Q: Which surface does this minibinder cover on its target, a transcription factor from Bacillota?

The target sequence is: MKTTTCPICAYTLDDANDEIIYCPVCGTNLIKVNSEKIIRNSTGTYTMEDKQFFGKMSANATIILTNQRFLVIPEKLEGFNRSTVLTASIMNKITSNYGVVSVPITMIKEVRDGKFGLLGKALIVETKEANVIKITAPKLKEWKEVLSNTLQASS

The starting binder is: QDYLSREELRAYLEEARRILSPENRRELVYLLKNSKGEVREVAEIVLEFVVRKARINGATPDNREFMEQQLRVILRELRAAFERQ

Backbone model:
Amino acid sequence: MKTTTCPICAYTLDDANDEIIYCPVCGTNLIKVNSEKIIRNSTGTYTMEDKQFFGKMSANATIILTNQRFLVIPEKLEGFNRSTVLTASIMNKITSNYGVVSVPITMIKEVRDGKFGLLGKALIVETKEANVIKITAPKLKEWKEVLSNTLQASS
Amino acid sequence: QDYLSREELRAYLEEARRILSPENRRELVYLLKNSKGEVREVAEIVLEFVVRKARINGATPDNREFMEQQLRVILRELRAAFERQ
């Protein structure tokens, strides 16, 4: 028995399911040859704006920038605590992926400074569809610089 | 009490029709029409999940195929739950 590790998010896959085309966590195509490379990753937080959660929710997250996309992989969100034995597996799948962000670099409009709470600093990534992705991470100045450089290189 | 308002359900279904494969759309619509209680509520949550992912991530072929893969698994399990109910 062998395992396959997603080259982008490091999720481990069973080799018994040859039907898997996309990583179930980050959506990386596992079959085709591609040139996606990790530019930077770190842990941090992700703030999600969602009506279900009465505005904004923050979660710990893995934040990954590649030469193709910006990924945010939050820890499981606790907002869907409605499951029973009947639907628990389904709700776990939804909550595990609900907050995952995978935005192509070409869809990012701008990166700017933001606030987290009263005194905290955040980084705001705004998409061309007007969606806002707010993160915190160690060394936000370096994150902003790397994101900005990546946007320029792909334009 | 329904998870989505009537207006939300109509709007999300219209948007999902443009996003989903015919197979996944038919299964989701079937579950929305025929299920009750917890299974119906989860079917409505699945519909919202599809629409919100498409809005946030954009409509690249890879994002669509990934969502279709996830949705096939979710709908298969939801159908099994529906049949046990």

A: Its third and fourth helices cover a target helix bearing Ile90, Met91, Lys93 and Asn97, the flanking loops, a strand at Ser102 and a loop around Tyr22. All structures and binding effects here are computed, with nothing measured.

Q: Does the binder mutant E38R/E48K/F66S/I74Y gain or lose affinity?

A: It loses predicted affinity. In the parent sequence, Glu38 hydrogen-bonds to target Thr84 and Thr87, Glu48 meets target Gln52, Phe66 covers the target's Tyr22 loop, and Ile74 grazes the target helix. The mutant cannot be placed reliably, so its contacts are unknown.

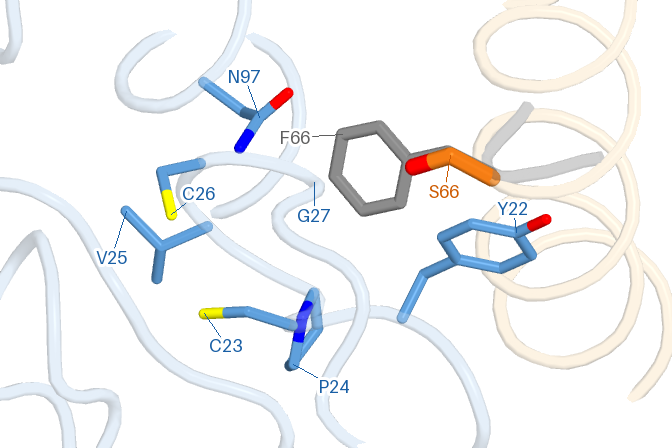
F66S beside target Tyr22 and Pro24, with the old side chain gray, the new one orange and target residues blue. In every panel, a dashed line is a polar contact in that particular model; a bond that most other predictions lack is treated as absent in the text.

Q: How does Y3R/I56Y compare with the parent sequence?

A: It is predicted to fall far short. Binder Tyr3 rests against target Gln52, and binder Ile56 skims target Val101, Val103 and Asn131. Tyrosine may be too bulky at 56, but the mutant's placement is uncertain.

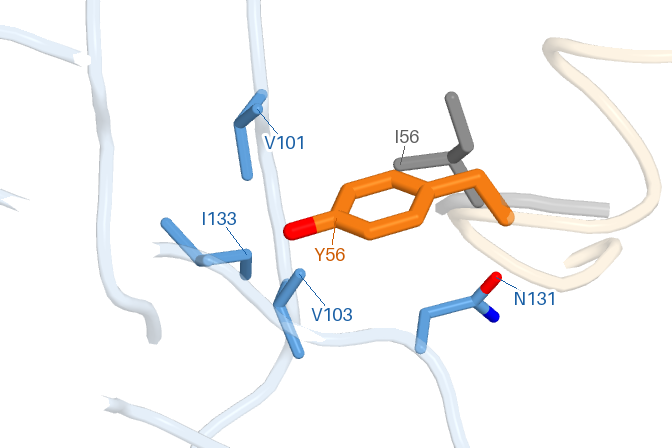
I56Y overlaid on the parent's pose, near target Val101, Val103 and Asn131.

Q: After I56V/F66L, is binding more or less avid?

A: Less avid, the model suggests, with no dependable arrangement. Both side chains shrink, possibly giving up contact near target Val101 and Tyr22.

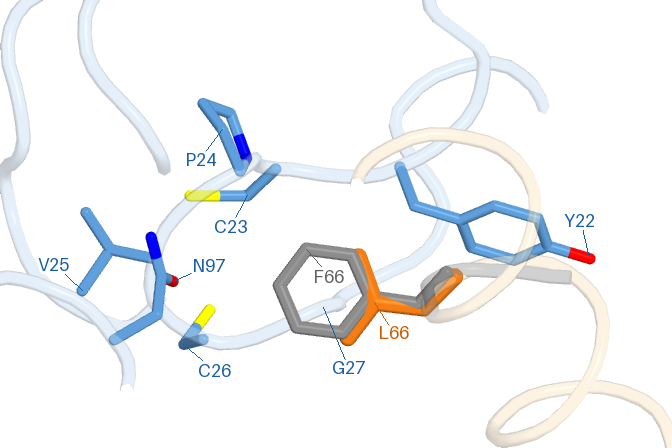
F66L beside target Tyr22, Pro24 and Gly27.

Q: True or false: E38N/I45M strengthens binding.

A: False; predicted binding weakens. The binder gives up the carboxylate that bonds the target threonines and the branched side chain against target Met91. What the replacements touch is unresolved.

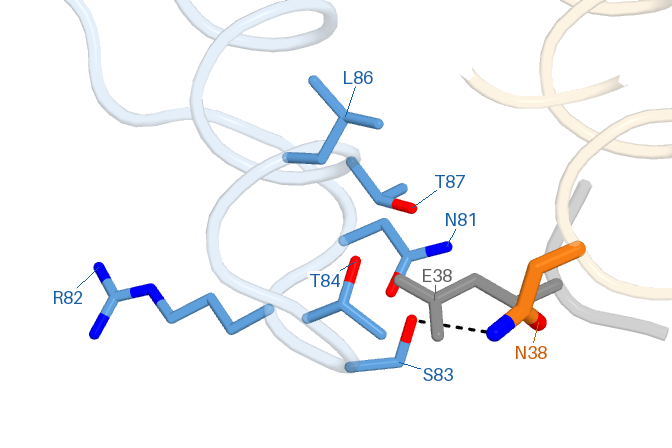
E38N near target Thr84 and Thr87.

Q: Is affinity gained or lost with Y3F/E48D?

A: Gained, by prediction, and this becomes the parent sequence. Both old residues touch target Gln52. Binder Phe3 has no consistent partner here, while the shorter Asp48 hydrogen-bonds to target Tyr98. That bond plausibly helps, though neither mutation is tested alone.

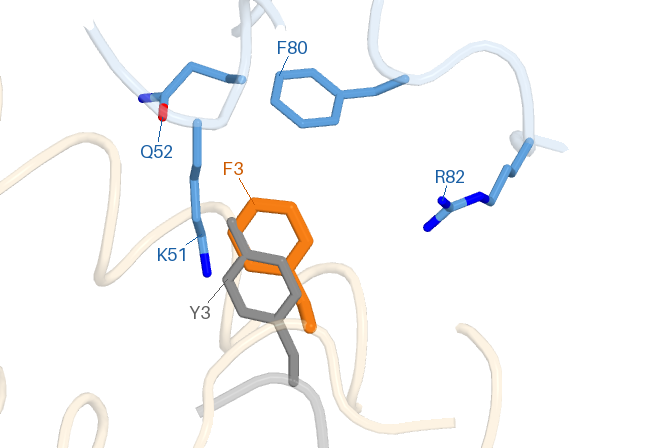
Y3F near target Gln52 and Phe80.

Q: How does F66L/Q70S measure up?

A: It is expected to do far worse, and its position is unclear. It removes the ring covering target Tyr22 and Pro24, and serine is probably too short to keep binder Gln70's hydrogen bond to target Asn97.

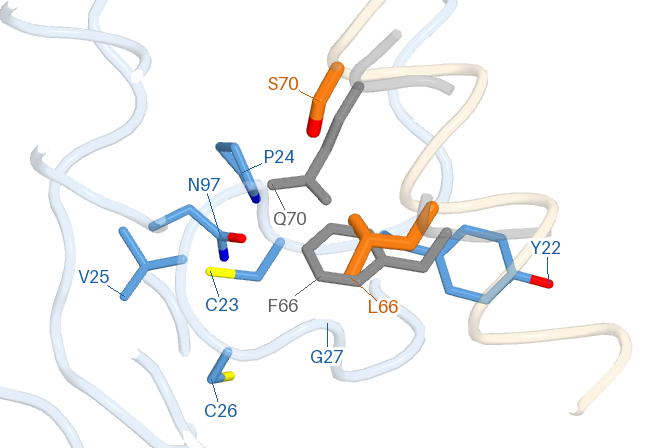
F66L/Q70S beside target Tyr22, Pro24 and Asn97.

Q: Does R55L/F66T bind more or less avidly?

A: Far less avidly in the model, which finds no trustworthy fit. Binder Arg55 bonds to target Asn131 through its backbone, as leucine also could, so losing the ring at 66 is the likelier cause.

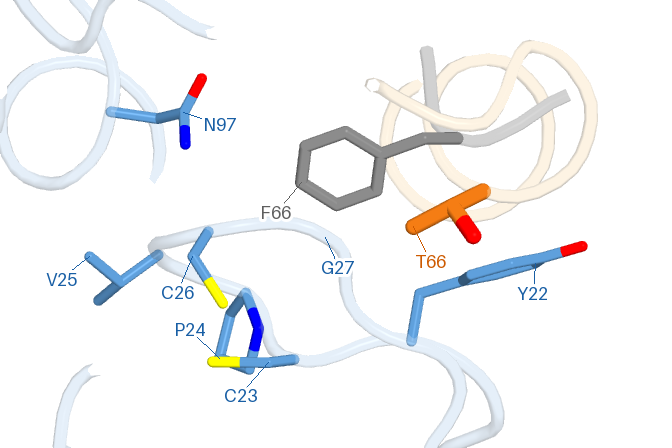
F66T overlaid on the parent's pose, near target Tyr22 and Pro24.

Q: True or false: R52H/Q70F tightens binding.

A: True, predicted binding improves, and both are kept. Binder His52 gives up arginine's salt bridge to target Asp50 but stays against target Tyr98 and bonds to its backbone. Binder Phe70 trades a hydrogen bond with target Asn97 for packing against target Lys93 and Asn97. Neither lost polar contact seems essential.

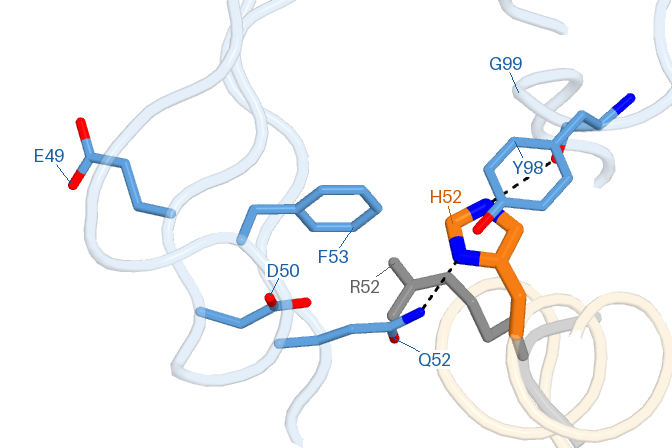
R52H near target Asp50 and Tyr98.

Q: Does V42L/H52F raise or lower affinity?

A: It lowers predicted affinity sharply. Binder Leu42 still touches target Thr87 and Met91, but binder Glu38 loses its hold on that threonine, perhaps through crowding. Binder Phe52, whose ring cannot hydrogen-bond, leaves target Tyr98 for target Met48 and Gly99.

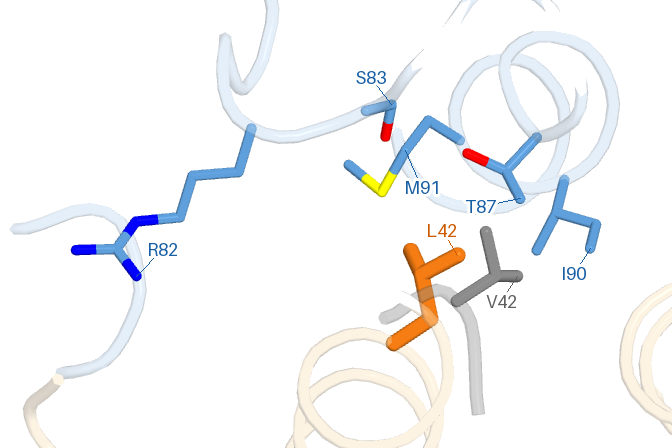
V42L beside target Thr87 and Met91.

Q: How does D2P/F49M/N63Q/F70L fare against the parent sequence?

A: It is predicted to outperform it, and replaces it. Binder Gln63 reaches target Ser102 with a hydrogen bond the shorter asparagine lacks. Binder Met49 keeps phenylalanine's contacts with target Ile94, Asn97 and Tyr98. Binder Leu70 retains target Asn97 but releases Lys93, and binder position 2 still has no regular partner. The new bond may help, but the credit cannot be divided.

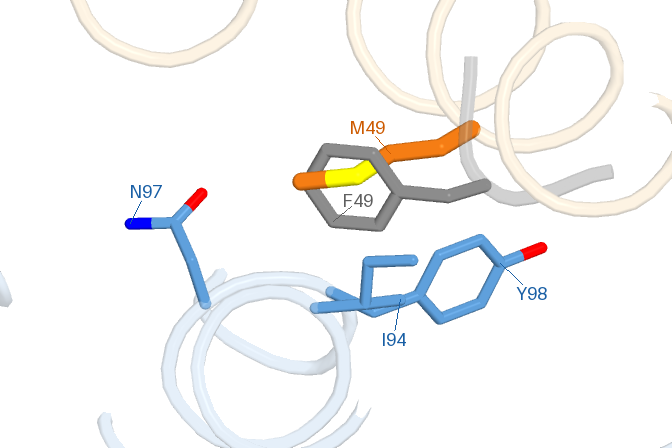
F49M beside target Ile94, Asn97 and Tyr98.

Q: Is binding more or less avid with H52S/E77H?

A: Less avid, as modelled. Binder Ser52 no longer reaches target Tyr98. Binder His77 stays against target Ile90 but lacks glutamate's hydrogen bond to target Ser89 and salt bridge to target Lys93, suggesting an acid suits this spot.

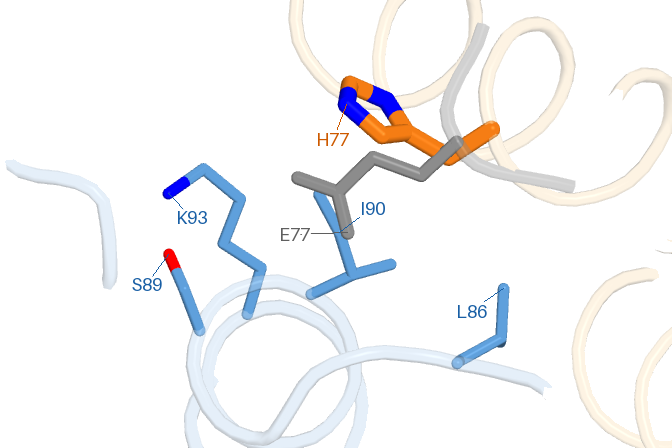
E77H near target Ser89, Ile90 and Lys93.

Q: True or false: E41R/V46A/M49I/A81K improves binding.

A: False; predicted binding is much weaker, with no reliable geometry. Arginine replaces the acid paired with target Arg82, inviting repulsion, and lysine puts charge where alanine meets target Leu86. Binder positions 46 and 49 also change shape beside target Ile94.

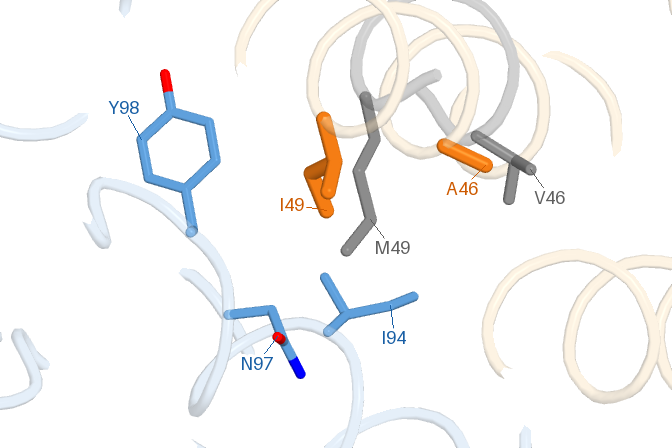
V46A/M49I near target Ile94, Asn97 and Tyr98.

Q: Does M49L/T60M gain or lose affinity?

A: It loses computed affinity. Binder Leu49 keeps target Tyr98 but drops Ile94 and Asn97, perhaps lacking the reach of methionine or phenylalanine. Binder Met60 adds target Gln68 and Arg69 to its Pro104 contact, while binder Arg55 loses its bond to target Asn131.

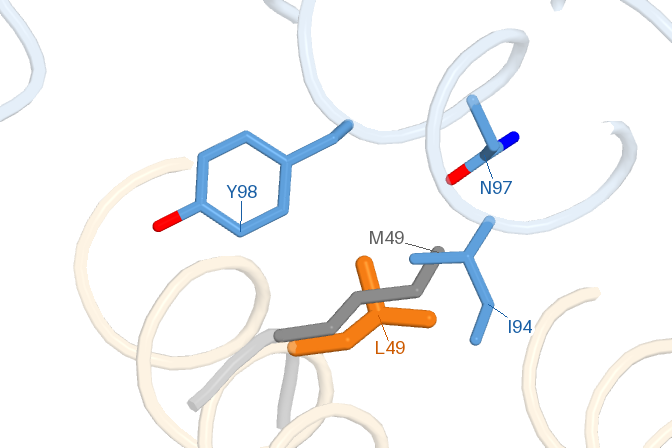
M49L beside target Ile94, Asn97 and Tyr98.

Q: Where does E38K/N57I/D62Y/L70T stand against the parent sequence?

A: Far below it, by prediction, and its new contacts are uncertain. It replaces the acids that engage target Thr84, Thr87 and Lys32, the asparagine bonded to the backbone of target Ser102, and the leucine against target Asn97. Any of these could matter.

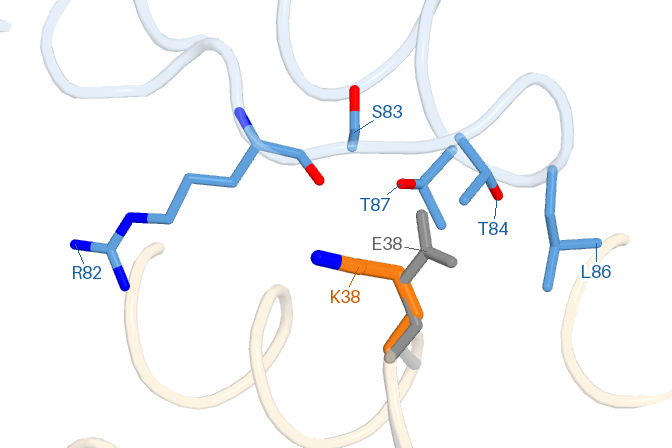
E38K overlaid on the parent's pose, near target Thr84 and Thr87.

Q: After N57Y/L78V/A81F/Q85L, does the binder hold more or less tightly?

A: Much less tightly, the model suggests. Binder Tyr57 touches target Ser102 without the backbone bond, binder Val78 retreats from target Ile90, and binder Leu85 leaves target Leu86. Binder Phe81 adds target Val85, but binder Glu38 loses bonds to both target threonines, possibly because the ring shifts the fit.

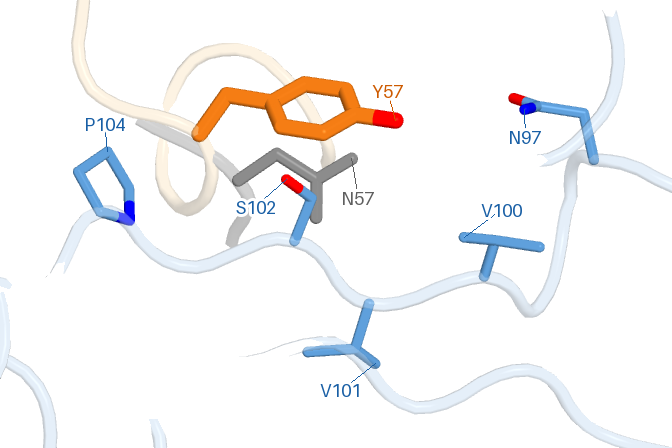
N57Y near target Val101 and Ser102.

Q: True or false: T60V/E65R/F66I/I74L strengthens binding.

A: False; binding is expected to weaken. Binder Arg65 touches target Tyr22 without glutamate's hydrogen bond, binder Ile66 loses target Pro24, and binder Val60 only brushes target Pro104. Binder Leu74 adds target Ile94, apparently without compensating.

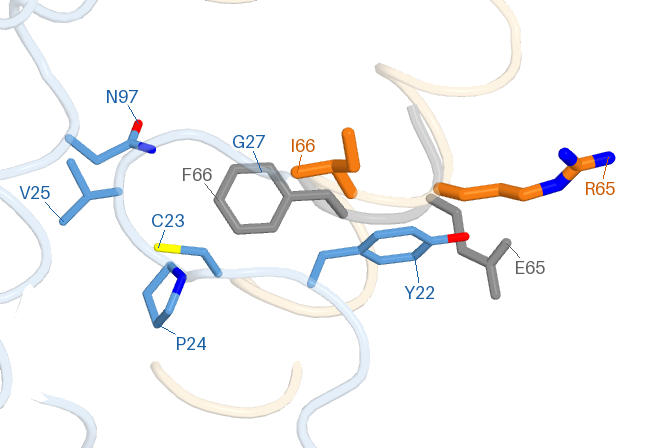
E65R/F66I beside target Tyr22, Pro24 and Gly27.

Q: Does affinity rise or fall with K53M/Q69M?

A: Predicted affinity falls steeply. Binder Lys53 bonds to the backbones of target Asn97 and Val100 and lies against target Tyr98. Methionine has no side-chain donor and loses all of this. Binder Met69 keeps glutamine's contact with target Tyr22, so K53M is the likelier cause.

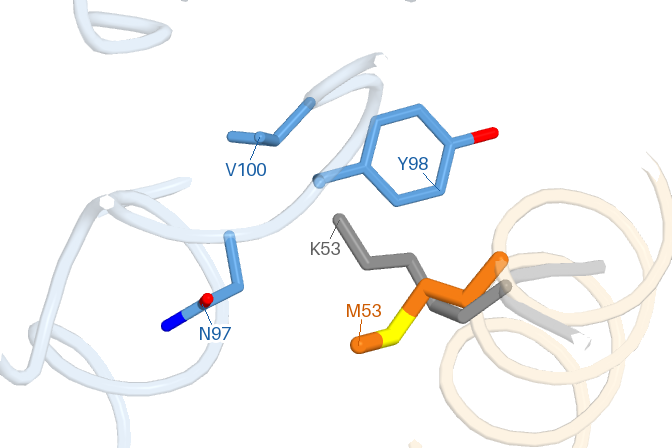
K53M near target Asn97, Tyr98 and Val100.

Q: Which design comes out best overall?

A: The one carrying D2P/Y3F/E48D/F49M/R52H/N63Q/Q70L, predicted to bind far better than the start: QPFLSREELRAYLEEARRILSPENRRELVYLLKNSKGEVREVAEIVLDMVVHKARINGATPDQREFMEQLLRVILRELRAAFERQ

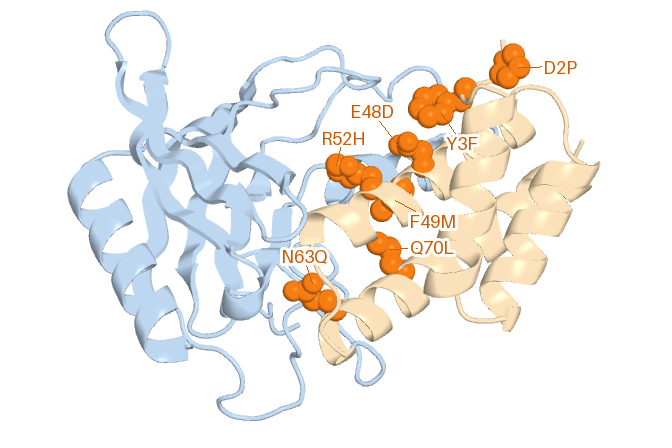
The final complex, with the target pale blue, the binder pale orange and side chains that differ from the start as orange spheres.

Q: What does this target want from a binder?

A: Along the target helix, the predictions favor nonpolar binder residues: Val42, Ile45, Leu70, Leu78 and a long side chain such as Met49. They favor binder Phe66 over the target's Tyr22 loop, and binder Asp48 and His52 around target Tyr98.

They also favor matched polar groups. Binder Lys53 and Asn57 bond to the target backbone, and binder Gln63 to target Ser102. Binder acids at 38, 41, 62 and 77 meet the target's threonine pair, Arg82, Lys32 and Lys93 respectively.

Because the mutations come in groups, these preferences are inferences. The predictions argue against neutralizing or reversing those acids, removing the ring at 66, stripping the backbone-bonding groups from 53 and 57, or adding bulk at 42 and 81.